The target was a BolA family transcriptional regulator from Pseudomonadota.

Target sequence: MNNDKLISEVKELLSKRFNTTRIEIIDDSENHVGHSGNSGGAHLNLEIVSVDFEGLSRVERHKFIYKCLDGFIPVKIHALKVLALSPSEL

Starting antibody Fv, numbered sequentially along each chain: VH: EVKLEESGGGLVQPGGSMKLSCATSGFDFDFFWIDWVRQSPEKGLEWVAEILNKDGNYATYYAESVKGRFTISRDDSKRRVYLQMNTLRAEDTGIYYCTGGQSKVRIFQYWGQGTLVTVSA VL: DVVMTQTPLSLPVSLGNQASISCRSSQSLLDSKGKSELHWYLQKPGQSPKLLIYKASIRYSGVPDRFSGSGSGTDFTLKISRVEAEDLGVYFCSQGLQRPVTFGSGTKLEIK

Backbone model:
């Protein structure tokens, strides 16, 4: 249940930092319950579309997003999968 | 909110020097290339210079008309970009804009208000 | 350098009517992914330019859908379906394919 608030906070932060047309976050935490070293942190799949990603490589986009979320990783967000797209790629 | 604010323009005699500054806020400066674009009645919009970010090794590029006379630089800790203009000529007169955005595709997303440079005796 | 040619240089239009602005490049603007690196800016009186359309046809955030861009390669068109007073100003095309970035001379949209 705590992940709904976390997801809202992450969406708010990303929307503030990026000029986005779409942000979708799927909570994948149930598929990772029982892993060795389970910390209780969230496992999230992020899809984000932003004009700020035009001309950036996927590595550069990941750096940009991870820098934006550095207050959440690795404790609150244990694992993050990112699909970062520009509008021209749709 | 993204903000770019140019300063340092004014009146200068031919052969003089001037340093423009661009203060930035509201975006991740470390990932953006920054450009200067100028505007005059005679030439319209004219790209002047570009400085890449750290991943681009802070490489600089200049329009042929200003090469050797102008120097672009950036200070990432202050989130500022500068344009040192030497050996100014009448044709350098115009409004100078600091631009930021996805410079790899050369889209100028964010523009400052501009600062006027007048080169006249 | 890539030369950008805009027509017309001045475009008087009645409010509510359609406006159409042409931009031609001296060479193809297609990138390796088949997208044209042609961008449109609007400069309203007393303001700096603002990005309007990029990659020929993609509206920038907050741009009304009465603005549309079309074309590919060397020939491009910006259309405004129903001109409003806030659309007045100078429209510039630019190419972003290669340095130096070059701009068209501008099209001044005015109410007749």
């Amino acid at each position: 249940m705590n992940n709904d608030k976390l997801i809202s906070e992450v969406k708010e932060l990303l929307s503030k930092r990026f000029n986005t047309t779409r942000i979708e976050i799927i909570d994948d935490s149930e598929n990772h319950v029982g892993h060795s070293g389970n910390s209780g942190g969230a496992h999230l799949n992020l899809e984000i579309v932003s004009v700020d990603f035009e001309g950036l490589s996927r590595v550069e986009r990941h750096k940009f997003i991870y820098k934006c979320l550095d207050g959440f990783i690795p404790v609150k967000i244990h694992a993050l999968k990112v699909l970062a797209l520009s509008p021209s790629e749709l | 909110e993204v903000k770019l604010e140019e300063s340092g323009g004014g009146l200068v005699q031919p052969g003089g020097s001037m340093k423009l500054s661009c203060a930035t806020s509201g975006f991740d400066f470390d990932f953006f290339w920054i450009d200067w674009v100028r505007q005059s009645p005679e030439k319209g919009l004219e790209w002047v210079a570009e400085i890449l970010n750290k991943d681009g090794n802070y490489a600089t590029y200049y329009a042929e008309s200003v090469k050797g006379r102008f120097t672009i630089s950036r200070d990432d800790s202050k989130r500022r970009v500068y344009l040192q203009m030497n050996t100014l000529r009448a044709e350098d007169t115009g409004i100078y804009y600091c631009t930021g955005g996805q410079s790899k595709v050369r889209i100028f997303q964010y523009w400052g208000q501009g600062t006027l440079v007048t080169v006249s005796a | 350098d890539v030369v950008m040619t805009q027509t017309p240089l001045s475009l008087p239009v009645s409010l509510g009517n359609q406006a159409s602005i042409s931009c031609r490049s001296s060479q193809s603007l297609l990138d390796s992914k088949g997208k044209s690196e042609l961008h449109w800016y609007l400069q309203k009186p007393g303001q700096s330019p603002k990005l309007l359309i990029y990659k020929a046809s993609i509206r920038y955030s907050g741009v009304p859908d009465r603005f549309s861009g079309s074309g590919s390669g060397t020939d491009f068109t910006l259309k405004i379906s129903r001109v409003e007073a806030e659309d007045l100003g100078v429209y510039f095309c630019s190419q972003g394919l290669q340095r130096p970035v070059t701009f068209g001379s501008g099209t001044k949209l005015e109410i007749k």

All the structures and outcomes here were computed, and none was measured.

## Step 1: Heavy-chain 31 and 102

We began with heavy-chain F31N+Q102L, and predicted affinity decreased sharply. In the template, our best design so far, F31 in CDR-H1 lay against the target's K63, F64 and K67, while Q102 in CDR-H3 touched the target's D52. The variant could not be placed reliably, but a small, polar asparagine was plausibly a poor substitute for that ring.

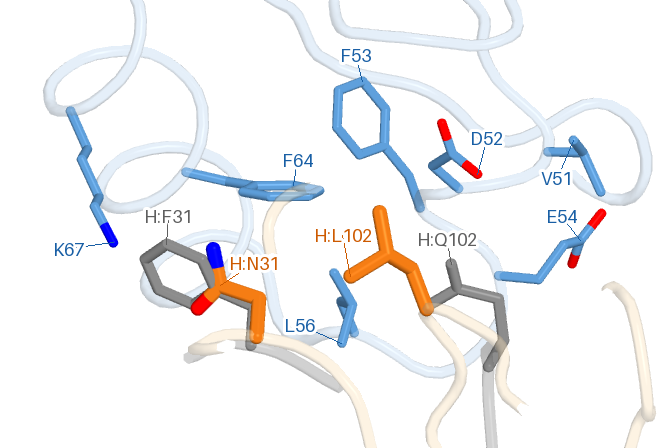
Heavy-chain F31N+Q102L overlaid on the earlier pose near target D52, F64 and K67, with old side chains gray, new ones orange and target residues blue. Dashes in these pictures mark polar contacts in a single prediction; the text goes by what most predictions agree on, which may be fewer bonds.

## Step 2: Heavy-chain 31 and 55, light-chain 60

Heavy-chain F31K+D55N with light-chain Y60L was predicted to bind far worse. D55 had formed a salt bridge with the target's K63, and Y60 a hydrogen bond with its N19. No dependable pose emerged, though removing an acid and adding a lysine beside the target's own lysines may have been electrostatically costly.

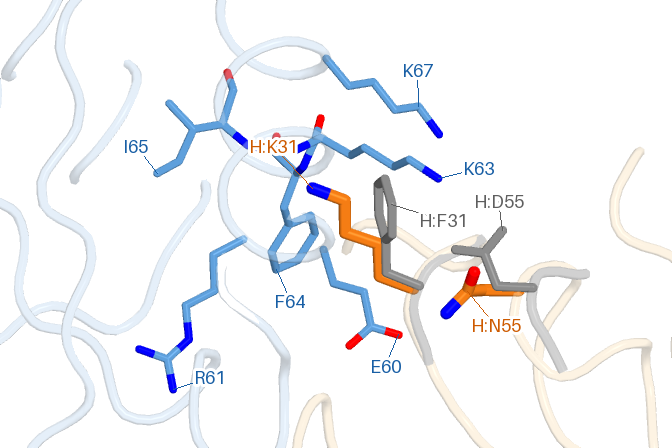
Heavy-chain F31K+D55N overlaid on the earlier pose near target K63, F64 and K67.

## Step 3: Heavy-chain 104, light-chain 60 and 61

For heavy-chain K104H with light-chain Y60W+S61V, the predicted effect was negative. K104 had paired with the target's E60, and both light-chain residues had hydrogen-bonded to its N19. Histidine is mostly uncharged and valine has no hydroxyl, so those interactions were probably weakened, although the new pose was uncertain.

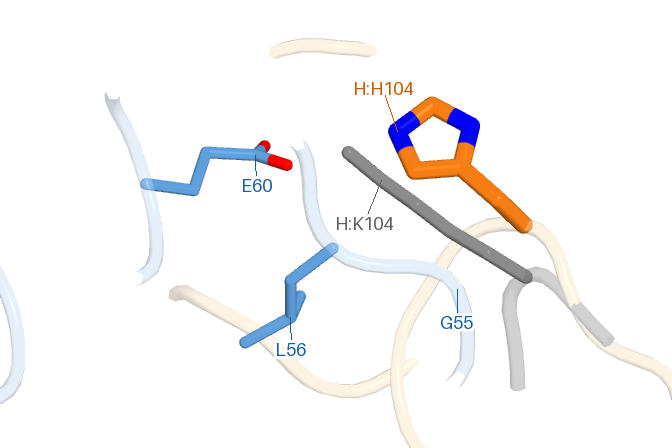
Heavy-chain K104H with target G55, L56 and E60.

## Step 4: Heavy-chain 30, 102 and 104

With heavy-chain D30P+Q102A+K104R, predicted affinity decreased greatly. Arginine kept the charge at 104, but proline removed D30's means of pairing with the target's K67, and alanine offered little to the target's D52. With no trustworthy pose, we could not apportion the loss.

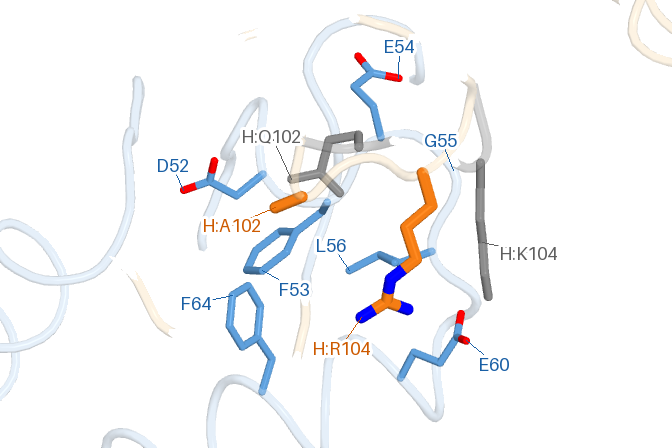
Heavy-chain Q102A+K104R overlaid on the earlier pose near target D52, E60 and F64.

## Step 5: Heavy-chain 30, 32 and 104

Heavy-chain D30E+F32E+K104V was predicted to bind worse. F32 had rested against the target's F64, an unpromising neighbor for a carboxylate, and valine could not replace K104's salt bridge to the target's E60. Either might have mattered, but the binding geometry remained unresolved.

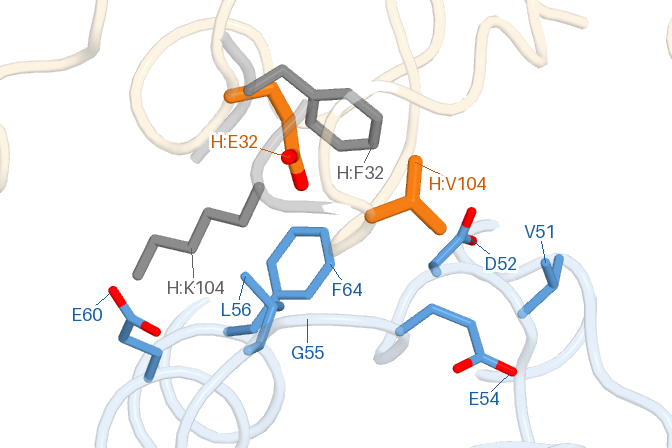
Heavy-chain F32E+K104V overlaid on the earlier pose near target E60 and F64.

## Step 6: Heavy-chain 28 and 31

Heavy-chain D28N+F31N had a strongly negative predicted effect. D28 had made a salt bridge with the target's R17, so this pair removed both a charge partner and the ring beside the target's F64. The model again could not settle the pose, leaving each change's share unknown.

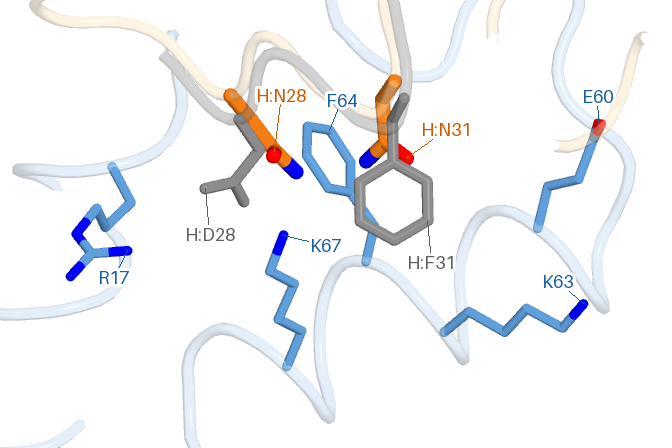
Heavy-chain D28N+F31N overlaid on the earlier pose near target R17, F64 and K67.

## Step 7: Heavy-chain 31 and 32

Next came heavy-chain F31G+F32M, and a large decrease in predicted affinity. Both rings had touched the target's F64. Methionine is hydrophobic but flexible, and glycine has no side chain. The placement was unreliable, though every variant lacking an aromatic at 31 had now fared badly, always alongside other changes.

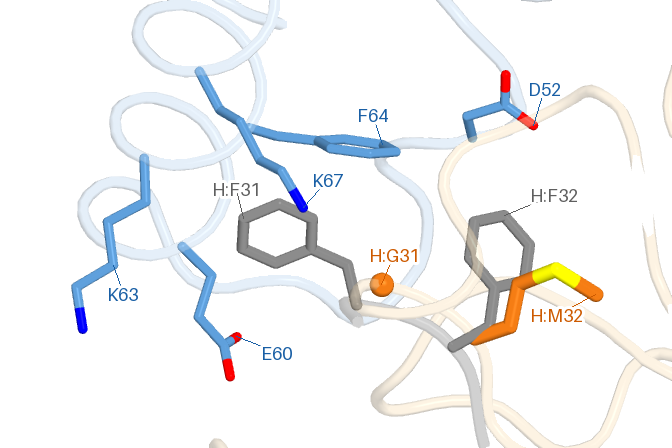
Heavy-chain F31G+F32M overlaid on the earlier pose near target K63, F64 and K67.

## Step 8: Heavy-chain 30 and 32

Heavy-chain D30E+F32E was predicted to bind much worse. This was step 5 with K104 retained, so keeping that lysine did not rescue the pair. I would suspect the charge replacing a ring beside the target's F64, but neither variant gave a credible pose to explain why this one fell further.

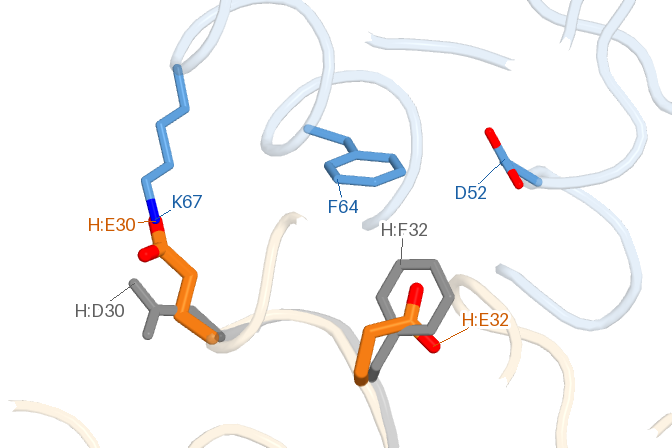
Heavy-chain D30E+F32E overlaid on the earlier pose near target D52, F64 and K67.

## Step 9: Heavy-chain 28 and 103

With heavy-chain D28W+S103T, predicted affinity increased, and this became the template. Where aspartate had paired with the target's R17, tryptophan spread across its R17, F18, F64, K67 and C68. T103, whose predecessor had no lasting contact, only grazed the target's L56.

Heavy-chain D30 lost its salt bridge to the target's K67, and light-chain K55 its contact with the target's S88. Burying a broad ring against nonpolar side chains and the stems of arginine and lysine probably outweighed these losses, although tryptophan was not tested alone.

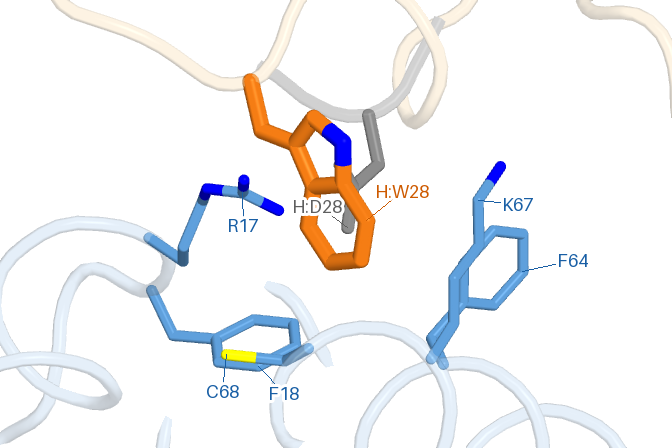
Heavy-chain D28W with target R17, F18, F64, K67 and C68.

## Step 10: Heavy-chain 102, light-chain 61 and 100

The predicted effect of heavy-chain Q102I with light-chain S61K+P100S was positive, and all three were carried forward. I102 gave up glutamine's hydrogen bond to the target's D52 backbone but reached F18 and F64, the same target rings that heavy-chain W28 touched. Heavy-chain T103 and K104 also gained hydrogen bonds to the backbone of the target's E54.

Light-chain K61 traded serine's hydrogen bond with the target's N19 for packing there and a bond to the target's T20 backbone. Position 100 stayed out of contact. Fuller hydrophobic coverage may have helped, but leucine at 102 had been part of step 1's loss, so shape or context probably mattered.

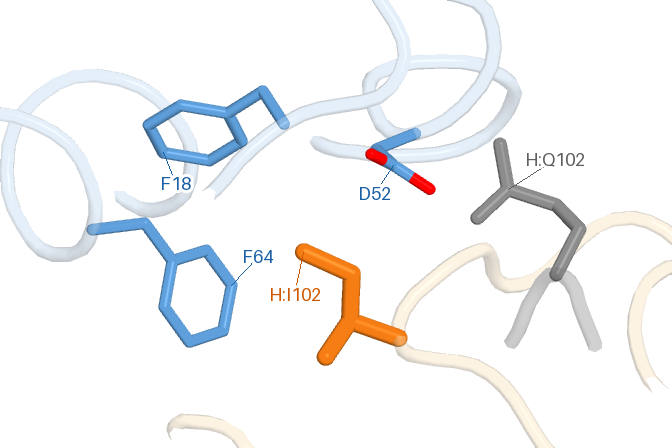
Heavy-chain Q102I with target F18, D52 and F64, the old binder overlaid on the new pose.

## Step 11: Heavy-chain 109, light-chain 37

Heavy-chain Q109Y with light-chain E37Q decreased predicted affinity markedly. Tyrosine still touched the target's V51 but lacked glutamine's hydrogen bond to its D52. Position 37 made no sustained contact in either form. Meanwhile, heavy-chain I102 lost the target's F64, and the bonds to the target's E54 backbone disappeared. That suggested a displaced CDR-H3, without revealing which change displaced it.

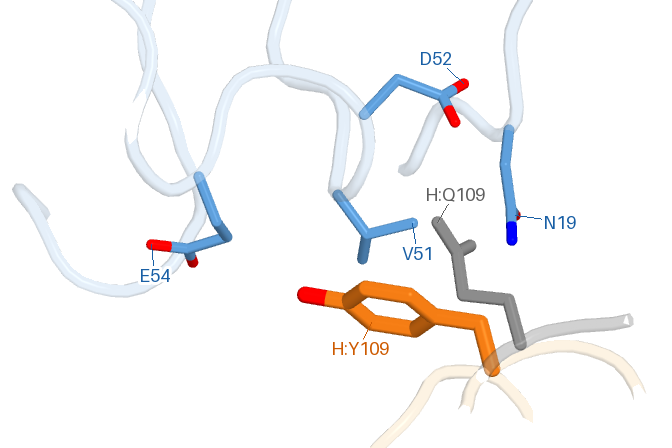
Heavy-chain Q109Y with target N19, V51, D52 and E54.

## Step 12: Heavy-chain 31, light-chain 54 and 61

Heavy-chain F31Y with light-chain Y54H+K61R was predicted to bind worse. Y31 preserved the contacts with the target's F64 and K67. The shorter H54, a framework residue, lost both packing and a hydrogen bond with the target's E54, while R61 bonded to the target's N19 instead of T20. A salt bridge from heavy-chain D55 to the target's K63 also vanished. The weakened hold on E54 was one plausible cause.

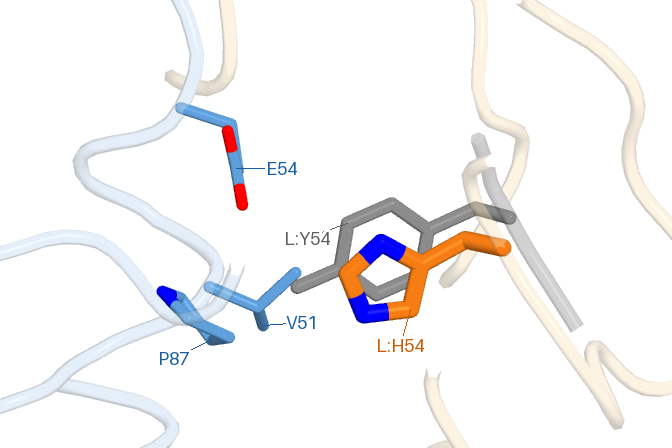
Light-chain Y54H with target V51, E54 and P87.

## Step 13: Heavy-chain 109 and 110

Heavy-chain Q109S+Y110S left predicted affinity essentially unchanged, and the template stayed. Neither serine kept a regular contact, so Q109's hydrogen bond to the target's D52 was gone, along with Y110's faint touch on the target's N19 and D52. That bond was apparently dispensable, making it an unlikely sole explanation for step 11.

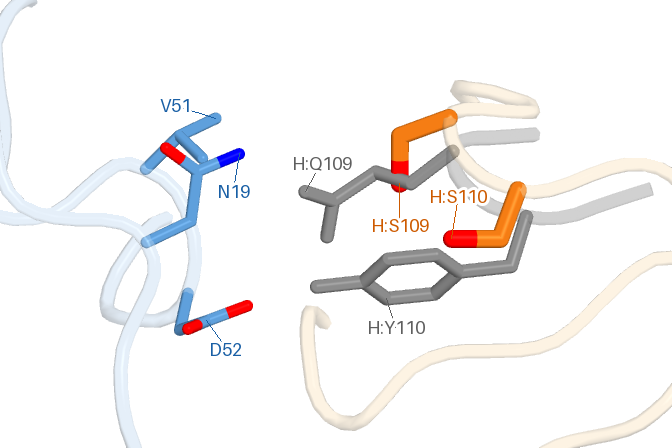
Heavy-chain Q109S+Y110S with target N19, V51 and D52.

## Step 14: Heavy-chain 27, light-chain 60

Heavy-chain F27Y with light-chain Y60L was predicted to bind better and became the template. Y27 stayed against the target's R17 but left its C68, while neighboring W28 regained the target's K67. L60 still touched the target's V51, without tyrosine's hydrogen bond to N19, and light-chain K61 stopped packing against N19. These contacts did not readily explain the gain.

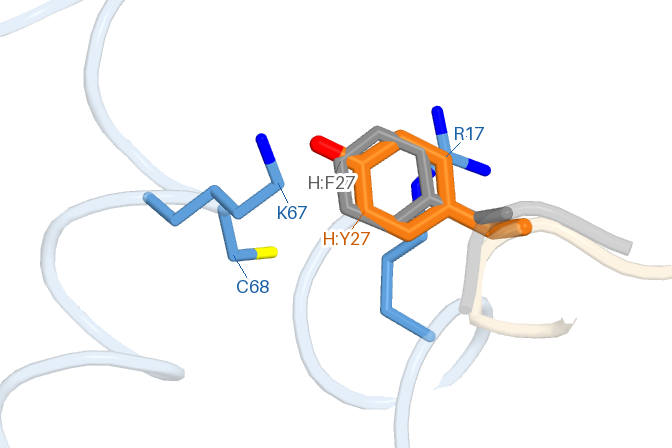
Heavy-chain F27Y with target R17, K67 and C68.

## Step 15: Heavy-chain 30 and 109

For heavy-chain D30E+Q109Y, the predicted effect was about neutral, so we kept the template. Neither acid at 30 engaged the target. Y109 retained the target's V51 and exchanged the hydrogen bond to D52 for one to N19. Tyrosine could therefore be accommodated, which suggested that step 11's loss involved light-chain E37Q or the earlier template.

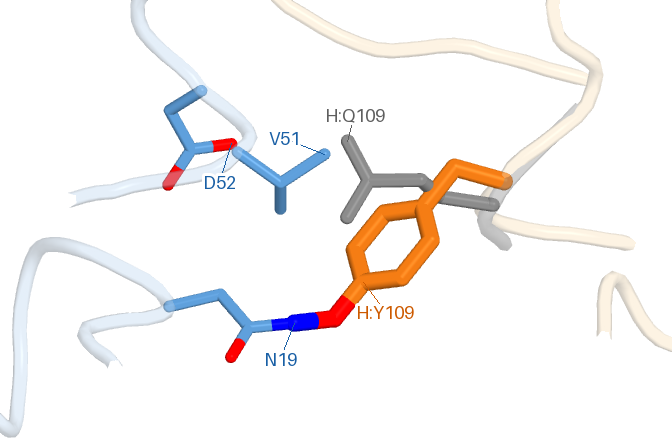
Heavy-chain Q109Y with target N19, V51 and D52.

## Step 16: Heavy-chain 28 and 103

Predicted affinity decreased steeply with heavy-chain W28I+T103S. Tryptophan had covered the target's R17, F18, F64, K67 and C68 and hydrogen-bonded to the R17 backbone, whereas isoleucine merely brushed R17. Light-chain K55 also lost its salt bridge with the target's E54. Because S103 kept threonine's contacts, the missing indole was the likelier cause, and hydrophobicity alone seemed insufficient at 28.

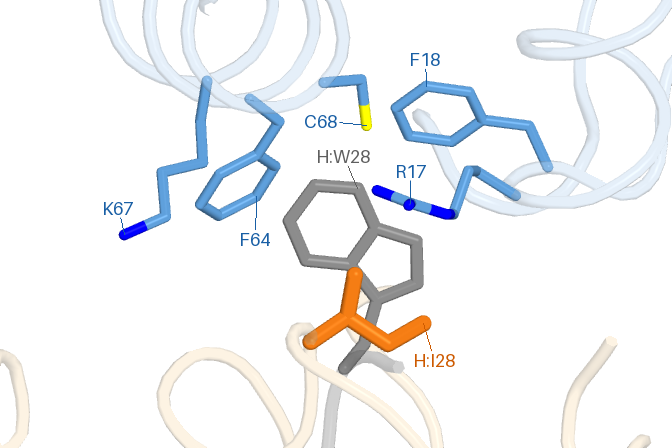
Heavy-chain W28I with target R17, F18, F64, K67 and C68.

## Step 17: Heavy-chain 110, light-chain 60

Heavy-chain Y110N with light-chain L60Y was predicted to bind about as well as the template, which stayed. N110 shed tyrosine's marginal contacts, and Y60 restored the hydrogen bond to the target's N19 while keeping V51. Either residue seemed acceptable at 60, hinting that heavy-chain Y27 had mattered more in step 14.

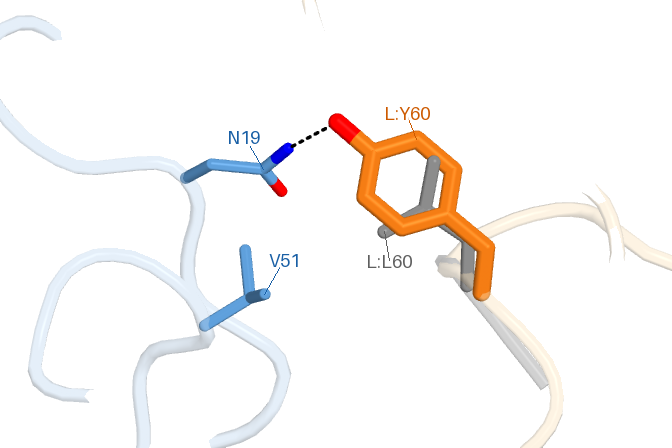
Light-chain L60Y with target N19 and V51.

## The design and its target

The best design came from step 14, carrying heavy-chain F27Y+D28W+Q102I+S103T and light-chain Y60L+S61K+P100S. It was predicted to bind far better than the start, with a confidently modelled interface.

Final sequence: VH: EVKLEESGGGLVQPGGSMKLSCATSGYWFDFFWIDWVRQSPEKGLEWVAEILNKDGNYATYYAESVKGRFTISRDDSKRRVYLQMNTLRAEDTGIYYCTGGITKVRIFQYWGQGTLVTVSA VL: DVVMTQTPLSLPVSLGNQASISCRSSQSLLDSKGKSELHWYLQKPGQSPKLLIYKASIRLKGVPDRFSGSGSGTDFTLKISRVEAEDLGVYFCSQGLQRSVTFGSGTKLEIK

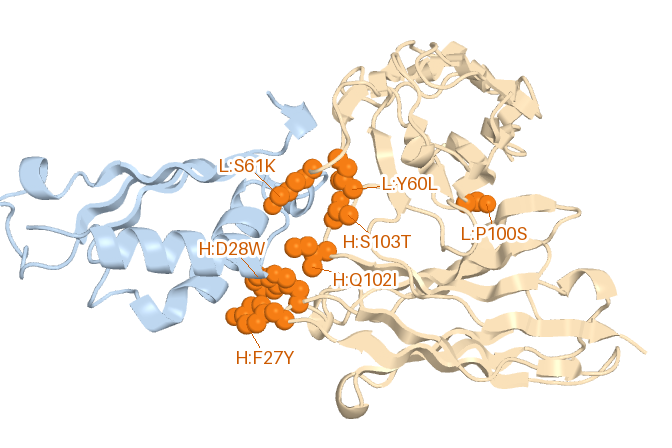
The final complex, with the target pale blue, the binder pale orange and side chains that differ from the start as orange spheres.

So what did this target want? Bearing in mind that changes always came in groups, the predictions favored hydrophobic coverage of the target's F18 and F64 and the adjoining R17, K67 and C68. Heavy-chain W28 supplied a broad ring and a hydrogen bond donor, supported by aromatics at 27 and 31 and isoleucine at 102.

Around the target's E54 and E60, they favored polar partners: heavy-chain T103 and K104 bonding to the E54 backbone, K104 pairing with E60, and light-chain Y54 and K55 holding E54. Light-chain K61 reached the target's T20 backbone. Heavy-chain 109 and 110 and light-chain 60 appeared more forgiving.

The predictions argued against shrinking heavy-chain W28, removing the ring at heavy-chain 31, placing an acid at heavy-chain 32 or shortening light-chain Y54.